Editing an antibody Fv against a HicB family antitoxin

The target is a type II toxin-antitoxin system HicB family antitoxin from unclassified Syntrophobacterales.

Target sequence: MGQIYTALIRKSKLEYVAVCLELNITARGTDIADIETNLKNAIEVYLEDVKEHPETIVSPISTEELIEFLV

Starting Fv, with the heavy and light chains each numbered sequentially: VH: EVQLVESGGGLVQPGGSLRLSCAASGYPFSVNVLNWVRQAPGKGLEWMGWIEAYNSKTIYADSVKGRFTFSLDTSKSTAYLQMNSLRAEDTAVYYCAREEIVYRFLYWGQGTLVTVSS VL: DIQMTQSPSSLSASVGDRVTITCKASQNIDSYLAWYQQKPGKAPKALIYSASRLVSGVPYRFSGSGSGTDFTLTISSLQPEDFATYYCQQQGSYPPTFGQGTKVEIK

Here is the predicted structure of the unmutated complex.
Amino acid sequence: MGQIYTALIRKSKLEYVAVCLELNITARGTDIADIETNLKNAIEVYLEDVKEHPETIVSPISTEELIEFLV
Amino acid sequence: EVQLVESGGGLVQPGGSLRLSCAASGYPFSVNVLNWVRQAPGKGLEWMGWIEAYNSKTIYADSVKGRFTFSLDTSKSTAYLQMNSLRAEDTAVYYCAREEIVYRFLYWGQGTLVTVSS
Amino acid sequence: DIQMTQSPSSLSASVGDRVTITCKASQNIDSYLAWYQQKPGKAPKALIYSASRLVSGVPYRFSGSGSGTDFTLTISSLQPEDFATYYCQQQGSYPPTFGQGTKVEIK
């Protein structure tokens, strides 16, 4: 068991979209189960990538970015 | 600083093939979505599709489906557009664009020109 | 596919003029519309998303309005750097299609 991450999921007109609030990582999916899997995979890829490239660590989502995600 | 640089454009005959590159820097390439957009000379913009880096999932516009393939090399932070069976109507400047937040394309490369002459 | 039709195709204006460009969708796209500015030899630059939301750093003289099928980009007081071609783009349906563009030229 590792870190607990917080996701916001919404449906856009084209698809489901999600953001991980702590890592500012987004994903897309066709339904709730698909997007949960996709976001988990994106987080895993990011955590492996940051081990090799620590200079690319990102901040948690900003208020401005969160507003942009929700609209 | 986020940068995208397209390369590989040139003159090619109808029926030919060409591979374009989009070299990315300044962001975590492995978890971002990259879009391809083209613009015929004197014409408007045409969305061609996207590739989602972490899972290599793609969506293609019908105009290029079956002829064009998106791919990635995450170790080089580079995306590729393989174009096959080129036609005169594929003549365009080809852009890659990074999706900053879902459905927002804030970062674009300078474009690379592909000319397909018959 | 959703067709996006811009009006006018081109216009001539002077510095200080108020410029209005319209974009019409062939089907309802709610507010899933973006506006881009493109100068010759350059990539497009995003101005507006979600019909009326200004991209950070874009001057406040730019504004967008509309929903459903009818949308407007307004430049309240045209500046020399605003002479460019403007495109709308819908993101309400795949493929996300662009309008044909509106060229704003110096008078």

Every structure and effect described here comes from computational prediction, and none has been measured.

The flag on the first variant, heavy N55T, is little or no change in predicted affinity. Both side chains only graze target Asn38 from CDR-H2. Neighbouring heavy Tyr54 loses contact with target Asn38 and Asn41 at no evident cost. The starting design remains the incumbent, meaning the best so far, on which each variant is built.

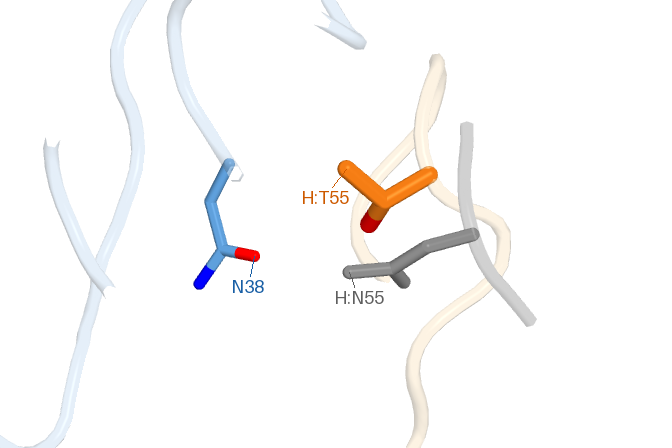
Heavy N55T beside target Asn38, with the old side chain gray, the new one orange and the target blue. In every panel, a dashed line is a polar contact in that particular model; the text follows the consensus of the predictions, so the two can differ.

Upon heavy V33T, the complex is predicted to form more readily. This CDR-H1 position only brushes target Arg28 before and after, so the gain may be indirect. Heavy Ser30 gains a hydrogen bond to target Asp49, heavy Val31 meets target Ile25, and light Tyr32 meets target Ser12, although heavy Tyr54 loses its hydrogen bond to the target Asn38 backbone. This variant becomes the incumbent.

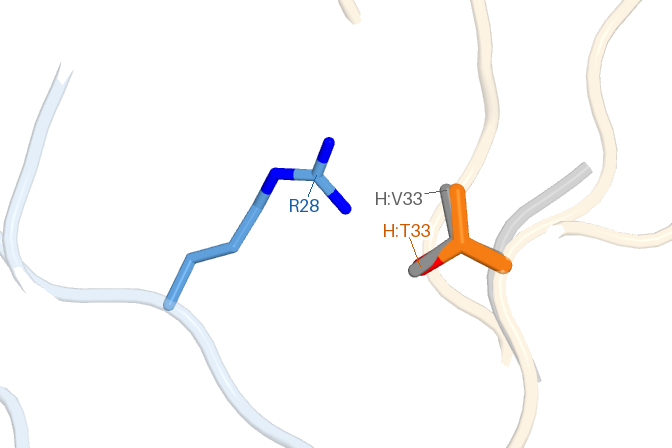
Heavy V33T beside target Arg28.

The bottom line on heavy P28K + heavy Y54W + heavy Y103H + light Y94L is much poorer predicted binding. In the incumbent, heavy Pro28 rests on target Tyr46 and Val58, heavy Tyr54 lies along a target helix, heavy Tyr103 hydrogen-bonds to target Ser12 and Glu15, and light Tyr94 touches target Leu14. The variant cannot be placed reliably, and no single edit can be blamed.

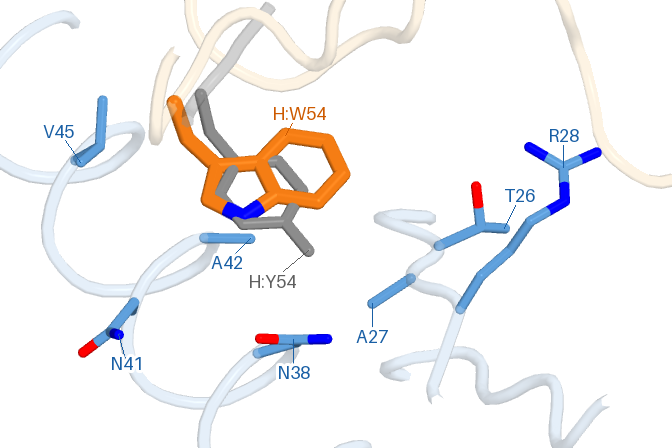
Heavy Y54W with target Asn38, Asn41, Ala42 and Val45.

Binding is evaluated for heavy P28R + heavy Y103F + heavy R104P + light Y32F, which together are predicted to hurt it badly. The edits remove the hydroxyls of tyrosines beside target Ser12, put a charge where proline meets target Tyr46, and replace the arginine that bonds to the target Glu68 backbone. No dependable pose emerges to separate these effects.

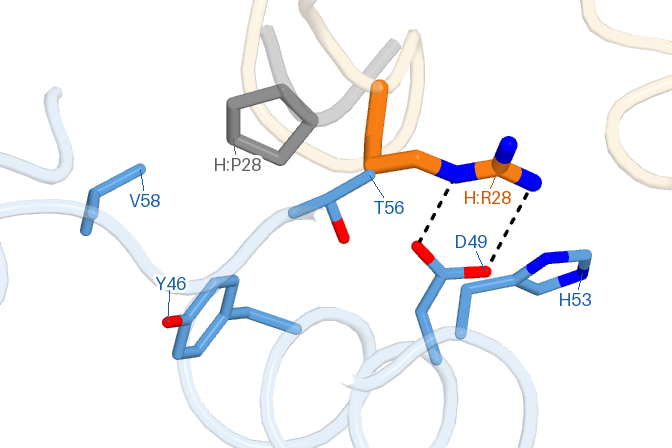
Heavy P28R with target Tyr46, Asp49 and Val58.

Where heavy I101D is made, predicted affinity falls steeply. The CDR-H3 isoleucine sits against target Glu65, Glu68 and Phe69. The variant's pose is uncertain, but aspartate plausibly sacrifices hydrophobic contact while bringing negative charge to an acidic helix.

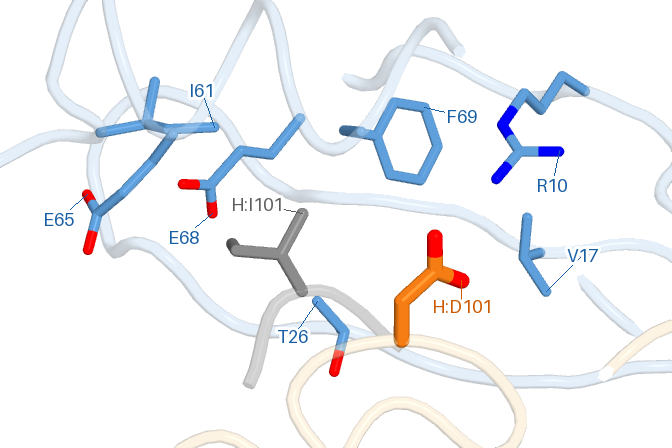
Heavy I101D laid onto the incumbent's pose, with target Glu65, Glu68 and Phe69.

The flag on light G92R is a predicted loss of affinity. Glycine in CDR-L3 scarcely reaches target Lys13 and Leu14, whereas arginine presses against that lysine, bringing positive charges together. Heavy Tyr103 also loses its hold on target Ser12 and Val17. Repulsion and added bulk may both contribute.

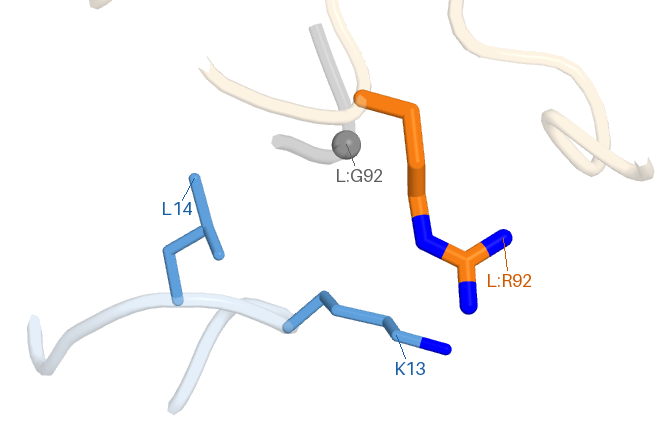
Light G92R with target Lys13 and Leu14.

Upon light D30S, the complex is expected to form less readily. The CDR-L1 aspartate makes a salt bridge with target Lys13, while serine finds no lasting partner. Light Asn28 gains a backbone hydrogen bond to that lysine, apparently too little to compensate, and heavy Tyr103 again parts from target Ser12.

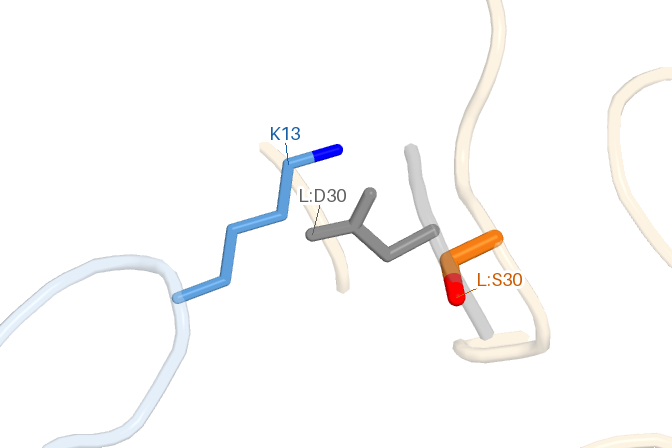
Light D30S beside target Lys13.

The bottom line on light Y32F alone is poorer predicted binding. Either ring in CDR-L1 lies against target Ser12 and Lys13, so local contacts do not explain the loss. Removing the hydroxyl may act indirectly, since heavy Ile101 leaves target Glu65 and Glu68, and heavy Tyr103 leaves target Val17.

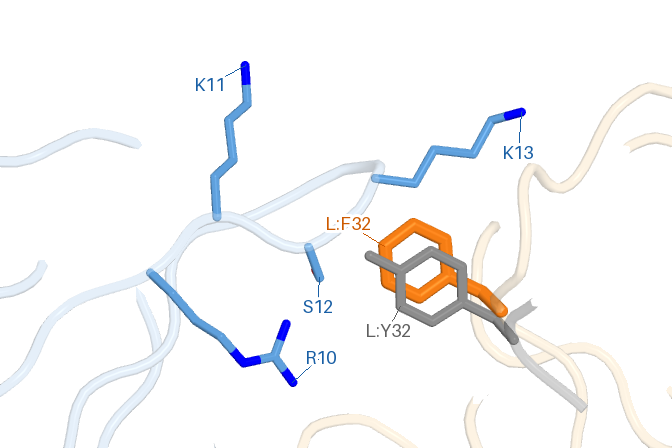
Light Y32F with target Arg10, Lys11, Ser12 and Lys13.

Binding is evaluated for heavy Y54K, which is predicted to hurt it severely. Tyrosine covers a helical face made of target Asn38, Asn41, Ala42 and Val45. The lysine variant has no trustworthy pose, but a flexible, charged chain is probably a poor substitute for a flat ring on this uncharged patch.

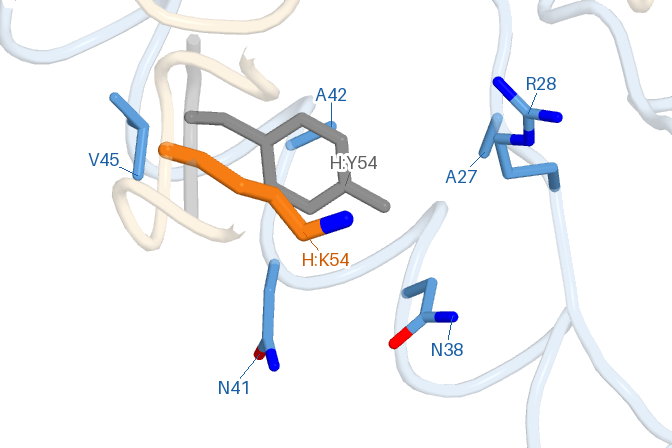
Heavy Y54K with target Arg28, Asn38, Asn41, Ala42 and Val45.

Where light Y94W is made, modelled affinity drops. Tyrosine in CDR-L3 rests on target Leu14, yet the larger tryptophan hardly reaches it, suggesting a poorer fit. Heavy Ile101 also loses contact with target Glu65 and Glu68, and heavy Tyr103 loses its hydrogen bond to target Ser12.

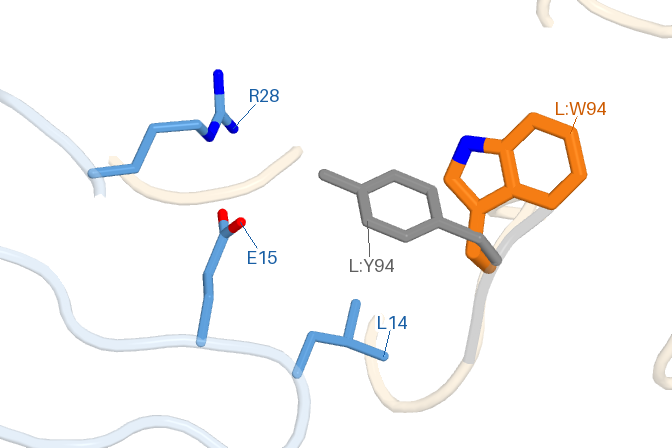
Light Y94W with target Leu14, Glu15 and Arg28.

The flag on light D30N is a large predicted loss of affinity. Asparagine keeps aspartate's shape but lacks the charge that pairs with target Lys13, and no reliable pose results. Both neutral replacements thus fare worse, suggesting that charge matters in this incumbent, though the contacts do not explain why asparagine costs more than serine.

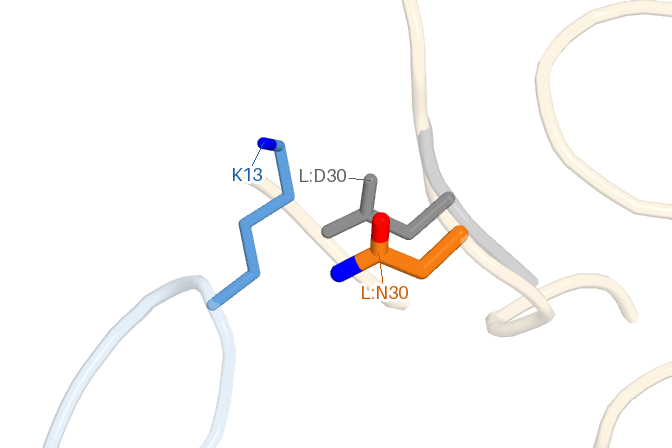
Light D30N laid onto the incumbent's pose, beside target Lys13.

Upon heavy S30H, the complex is predicted to form less readily. Histidine preserves serine's hydrogen bond to target Asp49 and adds contact with target Val45. However, heavy Ile101 loses its packing against target Glu68, and heavy Arg104 its bond to that residue's backbone. A local gain in CDR-H1 seems to come at the expense of CDR-H3.

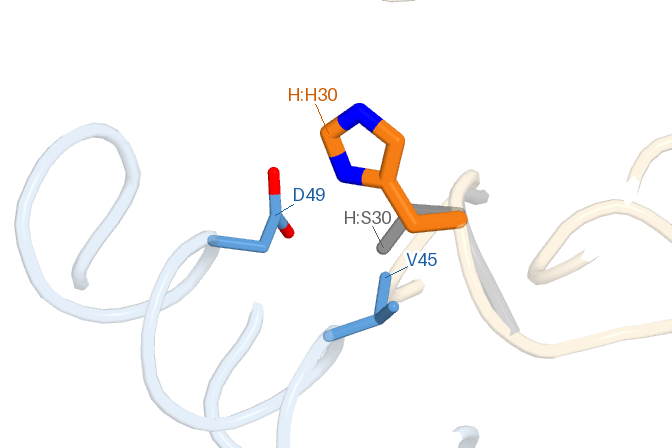
Heavy S30H with target Val45 and Asp49.

The bottom line on heavy W50D + heavy E99D + heavy V102A + light Y32V is essentially unchanged predicted binding. Target Arg28 trades tryptophan packing and a salt bridge with heavy Glu99 for bridges with heavy Asp50 and Glu52. Heavy Ala102 gives up target Val17 and Thr26, with heavy Ile101 taking over the valine, and light Val32 holds only target Lys13. Gains and losses may cancel, and the incumbent still carries heavy V33T alone.

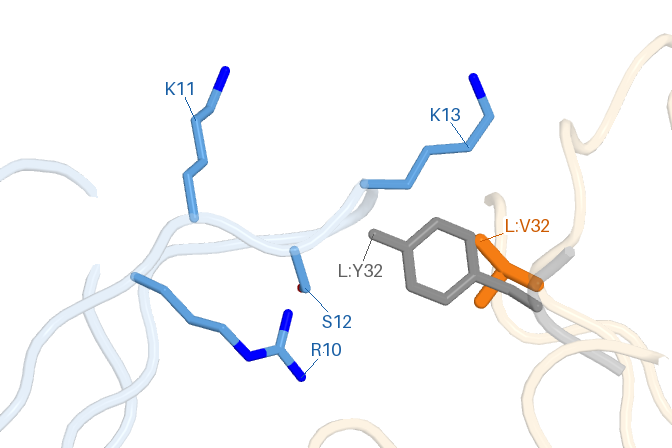
Light Y32V with target Arg10, Lys11, Ser12 and Lys13.

Binding is evaluated for heavy R104G, which is predicted to hurt it. Arginine lies against target Glu68 and hydrogen-bonds to its backbone, while glycine keeps no stable contact and may loosen CDR-H3. Heavy Ile101 shifts toward target Val17 and Thr26, and heavy Val102 reaches target Glu68, apparently without making up the difference.

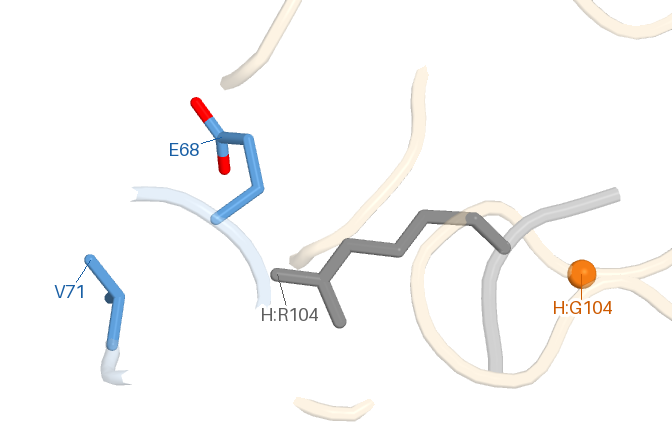
Heavy R104G with target Glu68 and Val71.

Where heavy I101L is made, predicted affinity climbs. Leucine stays against target Glu65 and Glu68, gives up target Phe69, and gains a backbone hydrogen bond to target Thr26. Unlike aspartate it remains hydrophobic, and its different branching may let the loop settle better. The salt bridge from light Asp30 to target Lys13 disappears, so that pairing is not always required. This variant becomes the incumbent.

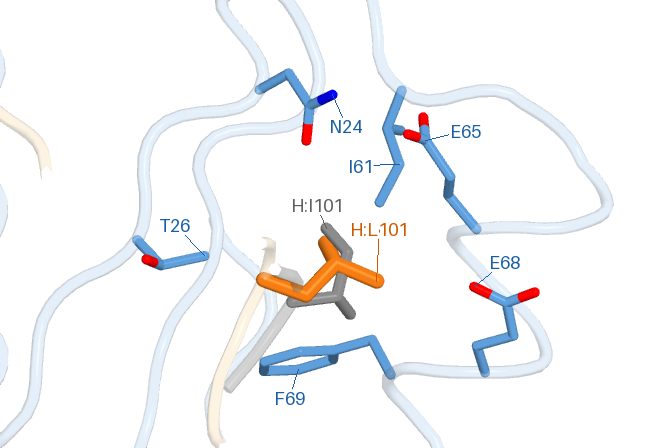
Heavy I101L with target Thr26, Glu65, Glu68 and Phe69.

The flag on heavy E100R + heavy V102I + light R53Y + light Q91S is a large predicted gain in affinity. Heavy Glu100 sits near the like charge of target Glu65. Arginine instead packs there, forms a salt bridge with target Glu68, hydrogen-bonds to target Asn24 and makes a backbone hydrogen bond with target Thr26. Heavy Ile102 meets target Ser12 in place of Val17. In CDR-L2, light Tyr53 exchanges target Glu68 for Ile67 while keeping Val71, and light position 91 still only skims target Leu14.

Elsewhere, heavy Arg104 gains a bond to the target Val71 backbone but nears target Arg10, heavy Glu99 nears target Glu15, and heavy Tyr103 leaves target Ser12. The charge reversal is an attractive explanation for the net gain, but no variant isolates it. All four edits are kept.

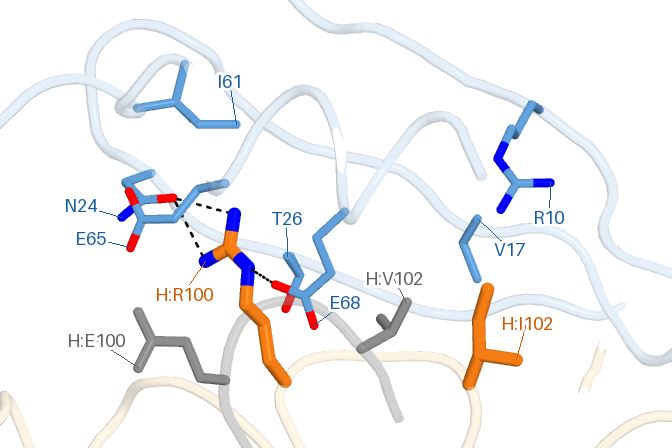
Heavy E100R + heavy V102I with target Val17, Asn24, Thr26, Glu65 and Glu68.

The best design overall, predicted to bind far better than the start, carries heavy V33T + E100R + I101L + V102I and light R53Y + Q91S.

Final Fv: VH: EVQLVESGGGLVQPGGSLRLSCAASGYPFSVNTLNWVRQAPGKGLEWMGWIEAYNSKTIYADSVKGRFTFSLDTSKSTAYLQMNSLRAEDTAVYYCARERLIYRFLYWGQGTLVTVSS VL: DIQMTQSPSSLSASVGDRVTITCKASQNIDSYLAWYQQKPGKAPKALIYSASYLVSGVPYRFSGSGSGTDFTLTISSLQPEDFATYYCQQSGSYPPTFGQGTKVEIK

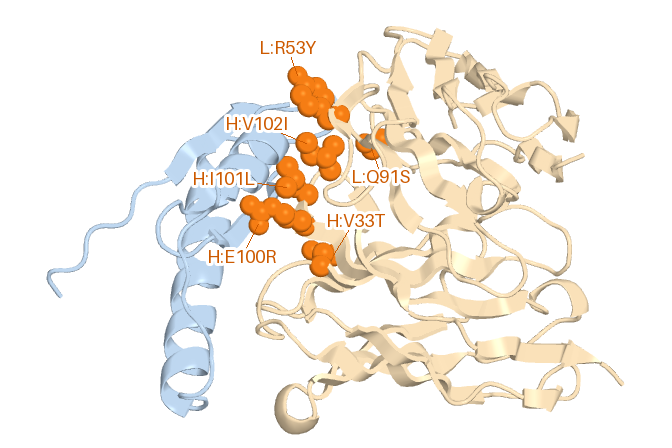
The whole final complex, with the target pale blue, the binder pale orange and side chains that differ from the start as orange spheres.

Against this target, the predictions favor a CDR-H3 that complements the acidic helix around target Glu65 and Glu68: leucine at heavy 101, arginine at heavy 104 and, on the evidence of a combined edit, arginine at heavy 100 with tyrosine at light 53 nearby. Along the helix from target Asn38 to Asp49, they favor tyrosine at heavy 54 and a small hydrogen-bonding serine at heavy 30. Near target Arg28, they favor threonine at heavy 33 and tolerate more than one arrangement of acidic partners.

Around the loop bearing target Lys13, the preferred residues are aspartate at light 30, glycine at light 92 and tyrosines at light 32 and 94. The predictions argue against negative charge at heavy 101, positive charge at heavy 54 or light 92, and added bulk at heavy 30 or light 94.